What gives this site its character? A single tryptophan, broad and aromatic, lying on a helix of a Clp protease N-terminal domain-containing protein from Gammaproteobacteria. Domains of this family typically help Clp machines receive the proteins they unfold.

The target sequence, possibly one domain of the full protein: MLRRLNPYCARAMEGAASLCQTRAHAEILPEHWLLKLLEQGEGDLTVLARRYEWDMDAIWQDLLNFLEKLPRSVRSRPQLSDSTQTLMQDAWLRASLAGEEQIRSIHLLMALVDRQSLVRCDGLWPLLTLGVS

The starting binder, a 94-residue minibinder: SNAQKRQSIAELQAVIAELERKIAELERELAELKASSSGDPEEIRRIEKKIKLYKRNIKEFKKFIAILESMIDNPNYPDSLTPFFFLDDDDDDN

Here is the predicted structure of the unmutated complex.
């Protein structure tokens, strides 16, 4: 499954897993993955951020604040949250229907626009409202 | 939850059916190109590659459905999908 991600999404997921382990978070949330995707400064999300003039510093800070409030686990190995698994599955289906070999961050974004309850961080609203316009 | 797993299975089955329809359409197009003396070999190769991609995706979706069904049918089955999402194909050996 991980190899179905394009390089940007795959590196971001590996970074999200590492972040969870460092912070002792029990589950890898979509917010961990999005933080790492935005950190890279490249790809589909960067193009959209520029086009729609998203306040990336505000989004980034809201994600960091959200993740800081998560409970710490005494267990050492993070698991994918149900929301992250659903996000990956939906993006995989979208890429497959489009005839694409790899999942791109645009497929992740489209899945989030259609399933906004997958994320809990309120600061993500610029990403979630894109499909409305 | 088992309701969420059943919903996922239904979505996967619907996508498999759509991919099967796309394959059938491409196979008809491929047969016409191969029967024509003017068939473009590069277009034939592109269609063959797309059919192979769709078939691979169907195979992988069927594996995932089987895992979800096992989790529903066996309450002692491990509850985490993390290994499935991080593992490569079962075909990788050596």
């Amino acid at each position: 499954m991980l190899r179905r991600l394009n390089p940007y999404c795959a590196r971001a997921m590996e970074g999200a897993a590492s972040l969870c382990q460092t912070r002792a978070h029990a589950e890898i949330l979509p917010e961990h993955w999005l933080l790492k995707l935005l950190e890279q400064g490249e790809g589909d999300l960067t193009v959209l951020a520029r086009r729609y003039e998203w306040d990336m510093d505000a989004i980034w800070q809201d994600l960091l604040n959200f993740l800081e409030k998560l409970p710490r686990s005494v267990r050492s190995r993070p698991q994918l949250s149900d929301s992250t698994q659903t996000l990956m599955q939906d993006a995989w289906l979208r890429a497959s229907l489009a005839g694409e070999e790899q999942i791109r961050s645009i497929h992740l974004l489209m899945a989030l626009v259609d399933r906004q309850s997958l994320v809990r961080c309120d600061g993500l609203w610029p990403l979630l409202t894109l499909g409305v316009s | 939850s088992n309701a969420q797993k059943r919903q996922s299975i239904a979505e996967l089955q619907a996508v498999i059916a759509e991919l099967e329809r796309k394959i059938a359409e491409l196979e008809r197009e491929l047969a016409e190109l191969k029967a024509s003396s003017s068939g473009d070999p590069e277009e034939i190769r592109r269609i063959e590659k797309k059919i192979k991609l769709y078939k691979r995706n169907i195979k992988e979706f069927k594996k995932f459905i089987a895992i979800l069904e096992s989790m529903i049918d066996n309450p002692n089955y491990p509850d985490s999908l993390t290994p499935f999402f991080f593992l490569d194909d079962d075909d990788d050996d050596n």

What does the starting binder do there? The tryptophan is the target's Trp92, and the binder's Glu60, Phe61, Phe64 and Phe84 all rest against it in the model. Nearby, the target offers greasy side chains (Met1, Met13, Leu80, Met88, Leu93, Leu97) and positive charges (Arg3, Arg4, Arg115). The binder answers with a long first helix, a second helix, and a short third helix rich in phenylalanine. Every structure and every verdict on binding here is computed, not measured. Each mutant below is compared with the parent sequence, meaning the best design so far.

What happens when the binder's Phe86, on the short third helix, is swapped, Phe86 to Leu?

In the parent sequence, Phe86 reaches the target's Met13, Ile28 and Leu80. The mutant is more likely to bind, by the model, and becomes the new parent sequence. Leu86 keeps Met13 and Leu80, gives up Ile28 and gains Leu2. Leucine is smaller than phenylalanine but just as greasy, which probably suits this nonpolar pocket.

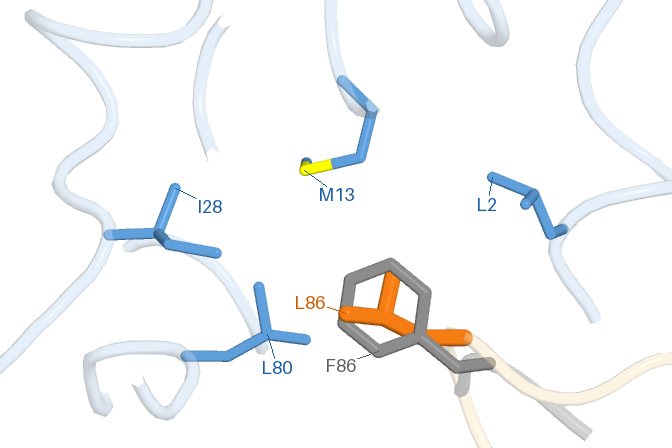
Close-up of Phe86 to Leu, old side chain gray and new one orange, with the target's Leu2, Met13, Ile28 and Leu80 in blue. The close-ups each come from a single predicted structure, whose polar contacts are dashed; the description keeps to bonds found in a majority of the models.

What if three binder residues change together: Phe64 to Ile, Phe85 to Ser and Leu87 to Val?

Phe64 lies against the target's Gln89 and Trp92. Phe85 nestles among Met1, Leu80, Gln85 and Met88 and pairs backbone to backbone with Leu2, while Leu87 makes a similar backbone pairing with Met1. By the score, the mutant is far inferior, and the parent sequence stays. The model offers no trustworthy placement, so there are no new contacts to read. Small, polar serine is probably a poor substitute for phenylalanine among those greasy neighbors, but the three swaps cannot be separated.

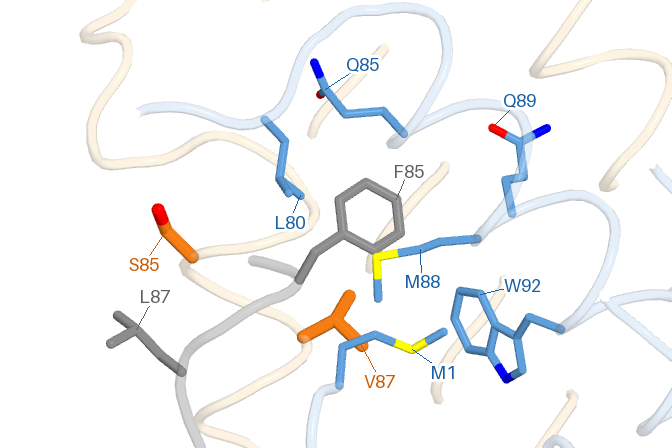
Close-up of Phe85 to Ser and Leu87 to Val, laid onto the earlier design's pose, with the target's Met1, Leu80, Gln85, Met88, Gln89 and Trp92.

Does the last residue of the binder matter, if Asn94 to Gln is the only swap?

Asn94 sits in the loose tail and has no steady contact with the target. The mutant is about as likely to bind as the parent sequence, by the model, so the swap is not carried forward. Gln94 touches nothing steadily either. The binder's Asp91 now forms salt bridges with the target's Arg3 and Arg4, yet these bring no clear predicted benefit.

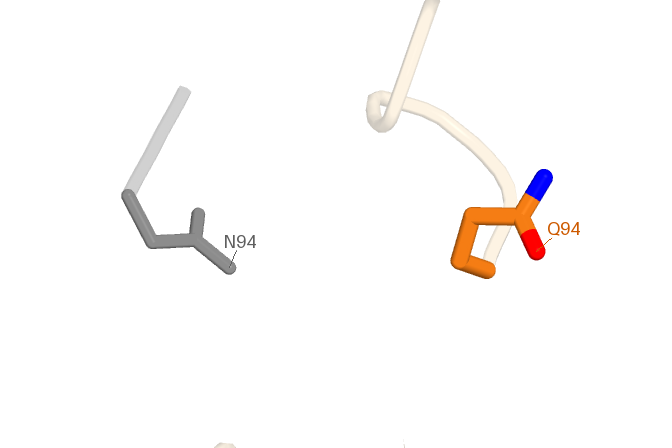
Close-up of Asn94 to Gln, the old binder laid onto the new pose, with no target residue close enough to be drawn.

How does the start of the third helix respond to Thr82 to Asn?

Thr82 lies against the target's Gln79 and Leu80, and its side chain hydrogen-bonds to the backbone of Leu80. The swap is expected to hurt badly, and the parent sequence stands. Asn82 has no steady target contact, and the whole pose shifts: the binder's Leu81 leaves Gln85, Phe84 trades Trp92 for Gln85, and Phe85 leaves Met1. Asparagine is polar but lacks threonine's methyl group, which may be part of what holds this spot.

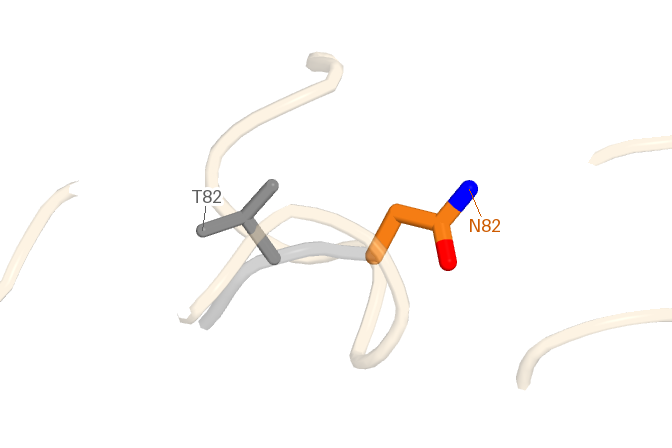
Close-up of Thr82 to Asn, the old binder laid onto the new pose, with no target residue close enough to be drawn.

Can a longer polar side chain do the job on the first helix, with Ser8 to Gln?

Ser8 hydrogen-bonds to the target's Gln89. The mutant underperforms the parent sequence in silico and is set aside. Yet Gln8 keeps a hydrogen bond to the same Gln89, so the contacts do not explain the loss. Glutamine's greater length and flexibility might carry a cost, but that is only a guess.

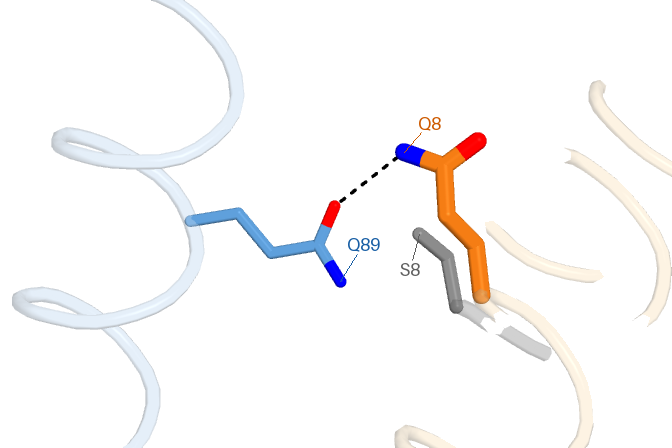
Close-up of Ser8 to Gln, with the target's Gln89.

What comes of Tyr54 to Asp, Leu81 to Met and Thr82 to Ile in one mutant?

Tyr54 rests on the target's Gly99, Leu81 on Gln85, and Thr82 makes the contacts with Gln79 and Leu80 described above. This is expected to be a much weaker binder, and the parent sequence remains. Asp54 only grazes Ser96 and Gly99, Met81 finds no steady partner, and Ile82 has only slight contact with Gln85. Phe64 and Phe84 both come away from Trp92, and Phe85 loses its backbone pairing with Leu2. A new hydrogen bond from Lys22 to the backbone of Leu97 does not make up for this. Isoleucine is greasy but has no hydroxyl, so it cannot replace threonine's hydrogen bond; how much each swap contributes is unknown.

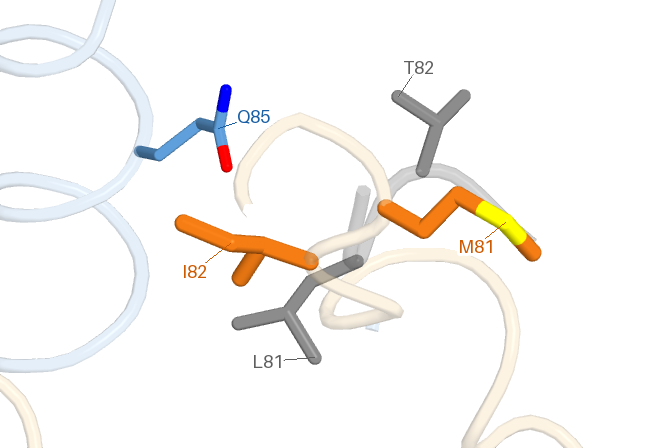
Close-up of Leu81 to Met and Thr82 to Ile, the old binder laid onto the new pose, with the target's Gln85.

Can slimmer greasy residues stand in for the phenylalanines, in a mutant with Ser8 to Leu, Phe84 to Val and Phe85 to Val?

Ser8 hydrogen-bonds to Gln89, Phe84 covers Trp92, and Phe85 sits among Met1, Leu80, Gln85 and Met88 while pairing with the backbone of Leu2. The mutant is far less likely to bind, by the model, and the parent sequence is kept. No confident placement emerges, so the new contacts are unknown. Valine is nonpolar but much smaller than phenylalanine, and probably fills less of the space; still, the blame cannot be divided among the three swaps.

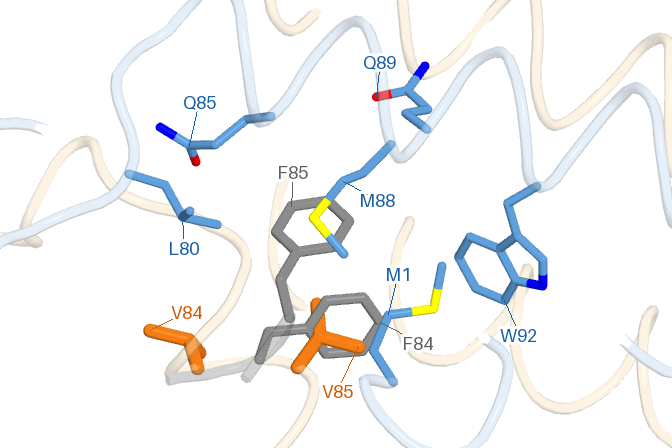
Close-up of Phe84 to Val and Phe85 to Val, laid onto the earlier design's pose, with the target's Met1, Leu80, Gln85, Met88, Gln89 and Trp92.

Does the shape of a greasy side chain matter at the edge of the site, with Leu53 to Ile?

Leu53, on the second helix, lies against the target's Glu100 and Glu101. The mutant scores level with the parent sequence, which therefore stays. Ile53 keeps Glu101 and exchanges Glu100 for Gly99. The two side chains are equal in size and similarly greasy, which likely explains why so little changes.

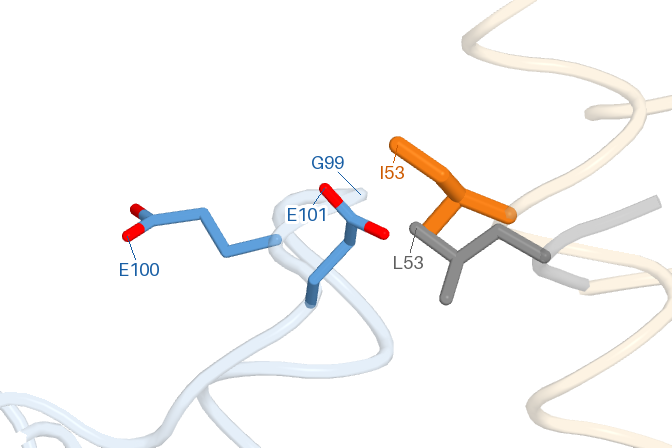
Close-up of Leu53 to Ile, with the target's Gly99, Glu100 and Glu101.

Is there anything to gain by removing a positive charge, Arg56 to Gln?

Arg56 of the binder sits close to the target's Arg4, like charge facing like. The swap is expected neither to help nor to hurt noticeably, and it is not adopted. Gln56 has no steady target contact. The repulsion it relieves is probably mild.

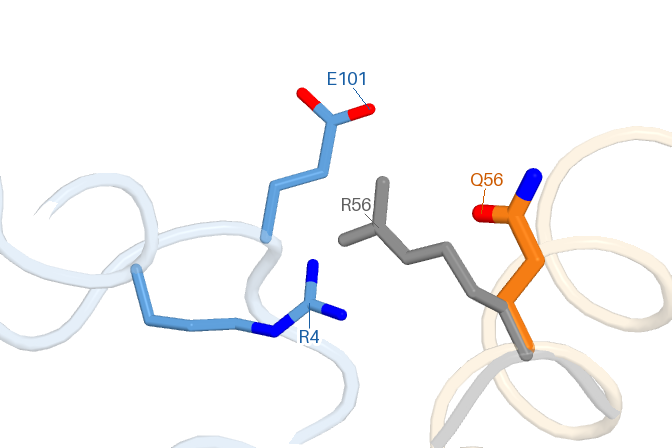
Close-up of Arg56 to Gln, with the target's Arg4 and Glu101.

What if the aromatic ring at position 64 gives way to a smaller greasy group, Phe64 to Leu?

Phe64 touches the target's Gln89 and Trp92. The mutant outperforms the parent sequence in silico and replaces it. Leu64 retains Gln89 but not Trp92. Elsewhere, the binder's Leu12 now meets Gln89 and Leu19 meets Ser96, while Asn57 packs less closely against Ser96. Leucine's smaller size may let the first helix settle nearer the target.

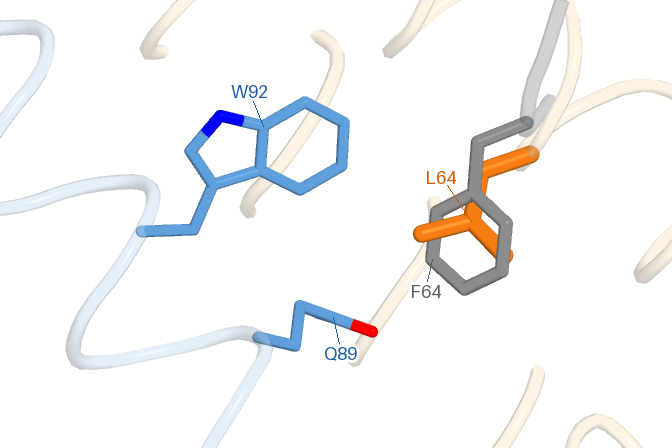
Close-up of Phe64 to Leu, with the target's Gln89 and Trp92.

And the neighboring ring on the same helix, with Phe61 to Met?

Phe61 lies against Trp92, Leu93 and Ser96. By the score, the mutant is superior, and it becomes the parent sequence. Met61 holds Trp92 and Leu93 but lets go of Ser96. The binder's Phe84 gains Met1, and Leu12 loses Gln89. Methionine is flexible and nonpolar, so it can plausibly mold itself to the tryptophan without a ring of its own.

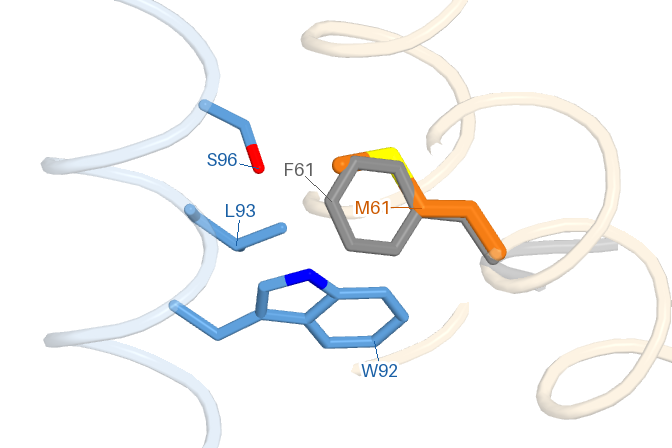
Close-up of Phe61 to Met, with the target's Trp92, Leu93 and Ser96.

What if the polar residues around Arg4 are rearranged, with Asn57 to Asp, Glu60 to Asn and Leu87 to Ser together?

Asn57 hydrogen-bonds to Arg4 and Ser96. Glu60 has a salt bridge with Arg4 and lies against Trp92, and Leu87 makes only faint contact with Met1 and Arg77. The mutant is expected to be a stronger binder, and all three swaps are carried forward. Asp57 takes over the salt bridge with Arg4 and hydrogen-bonds to Trp92 and Ser96; Asn60 stays on Trp92; Ser87 pairs its backbone with Met1 and Leu2. Lys49 gains a salt bridge with Glu101, while Leu19 loses Ser96 and Thr82 loses a backbone hydrogen bond to Gln85. The negative charge facing Arg4 has in effect moved from position 60 to 57, which may suit the site, but no single swap can claim the gain.

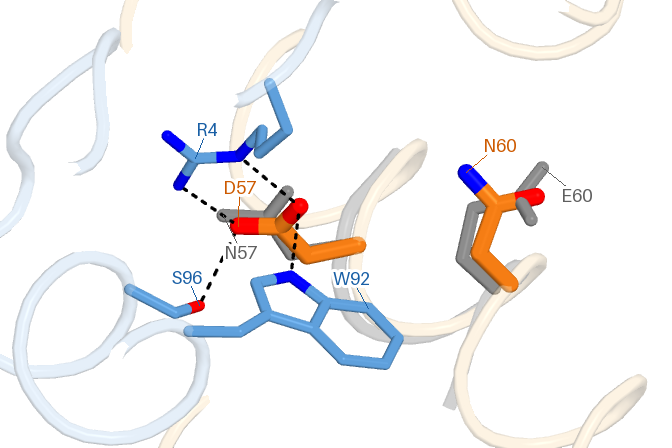
Close-up of Asn57 to Asp and Glu60 to Asn, with the target's Arg4, Trp92 and Ser96.

Does Ser87 need its hydroxyl, or will Ser87 to Ala do?

Ser87 pairs its backbone with Met1 and Leu2 of the target. The two designs are nearly indistinguishable by the score, so the parent sequence keeps its serine. Ala87 makes the same backbone pairings, and the binder's Asp88 adds a salt bridge with Arg3. Since the contact runs through the backbone, the hydroxyl is probably dispensable.

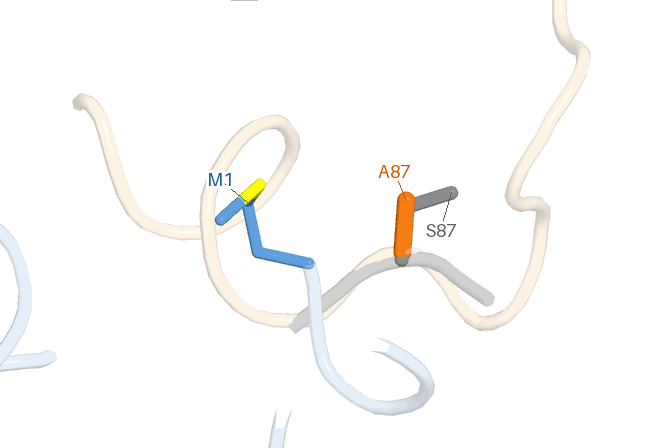
Close-up of Ser87 to Ala, with the target's Met1.

What about the serine just before the third helix, Ser80 to Ala?

Ser80 hydrogen-bonds to the target's Gln79. The mutant is no more and no less likely to bind, by the model, and is not carried forward. Ala80 has no steady contact. Leu81 loses its backbone hydrogen bond to Gln85, Thr82 its bond to Gln79, and Leu86 its hold on Leu2, while Asp88 gains a salt bridge with Arg3. That new charge pairing may offset the losses.

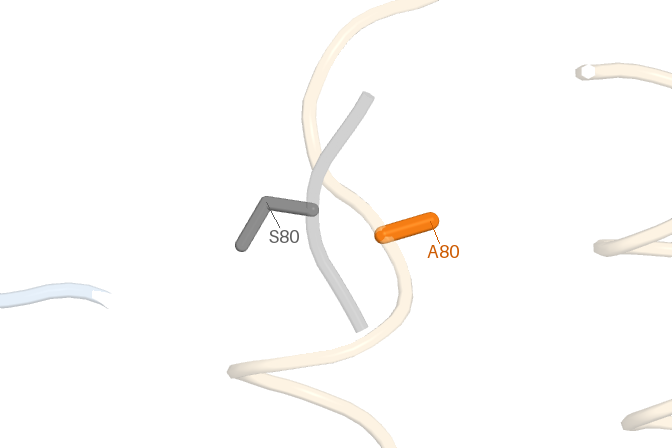
Close-up of Ser80 to Ala, the old binder laid onto the new pose, with no target residue close enough to be drawn.

Would a greasy residue serve better on the second helix, with Lys50 to Leu?

Lys50 makes only faint contact with the target's Gly99. The swap is expected to hurt severely, and the parent sequence stands. The model finds no reliable placement for the mutant. So weak an original contact does not explain so large a loss; the cause remains open.

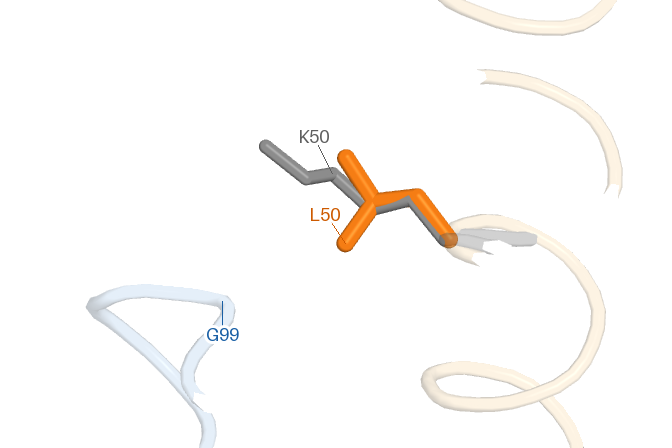
Close-up of Lys50 to Leu, laid onto the earlier design's pose, with the target's Gly99.

Can an acid be shortened without changing its charge, Glu18 to Asp?

Glu18, on the first helix, lies along the target's Leu97. The mutant is a far weaker candidate than the parent sequence in silico, so the glutamate stays. Again no dependable pose appears. Aspartate is shorter and may cover Leu97 less well, though that alone hardly accounts for the size of the drop.

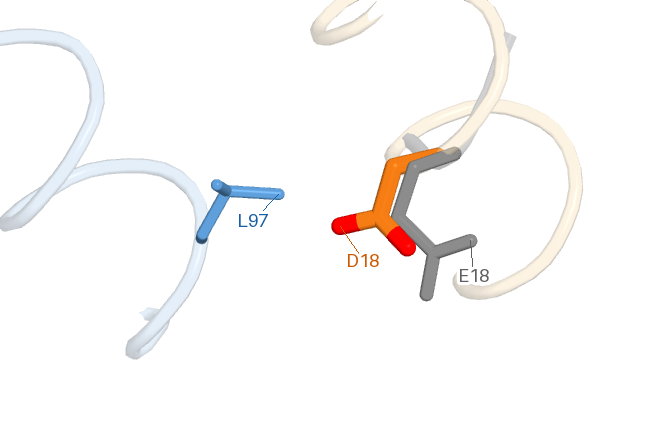
Close-up of Glu18 to Asp, laid onto the earlier design's pose, with the target's Leu97.

Which design is the overall best? It is the one carrying Phe86 to Leu, Phe64 to Leu, Phe61 to Met, Asn57 to Asp, Glu60 to Asn and Leu87 to Ser, and it is predicted to be a far stronger binder than the starting design.

The final sequence: SNAQKRQSIAELQAVIAELERKIAELERELAELKASSSGDPEEIRRIEKKIKLYKRDIKNMKKLIAILESMIDNPNYPDSLTPFFLSDDDDDDN

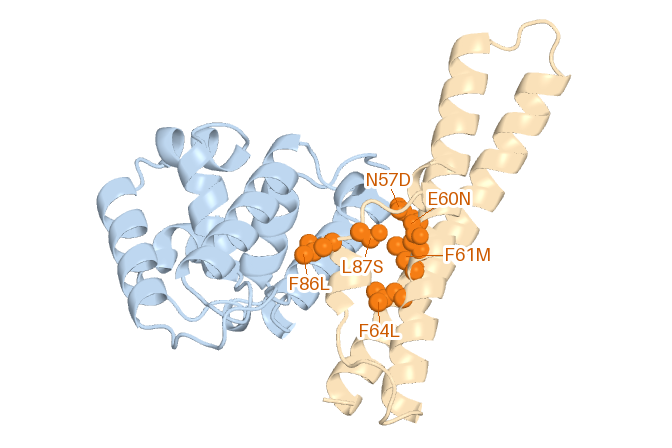
The whole final complex, target pale blue and binder pale orange, with the side chains that differ from the start as orange spheres.

What, then, does this target want from a binder? The predictions favor nonpolar side chains of fitted size around Trp92 and its neighbors: methionine at 61 and leucine at 64 and 86 each beat phenylalanine when tested alone. That is no case against every ring. Phe84 and Phe85 still cover Met1, Trp92, Leu80 and Met88, and the mutants that replaced them fared far worse, though always with other swaps alongside.

Where is polarity wanted? At 82, the predictions favor threonine, which joins a hydroxyl to a methyl; asparagine alone did far worse, and isoleucine failed in company. Serine at 8 is preferred to glutamine. An acid at 57 facing Arg4, with asparagine at 60, belongs to the best design, but that evidence comes from a joint change. Glu11 and Asp93 also pair with Arg115 and Arg3, though neither was tested.

What should be left alone, and what is free? Glu18 and Lys50 are best kept, even though their contacts do not say why. Positions 53, 56, 80, 87 and 94 tolerated the single swaps tried, so they offer room for other needs. Above all, the predictions advise against disturbing the third helix at several places at once, and against judging a swap by its contact count alone.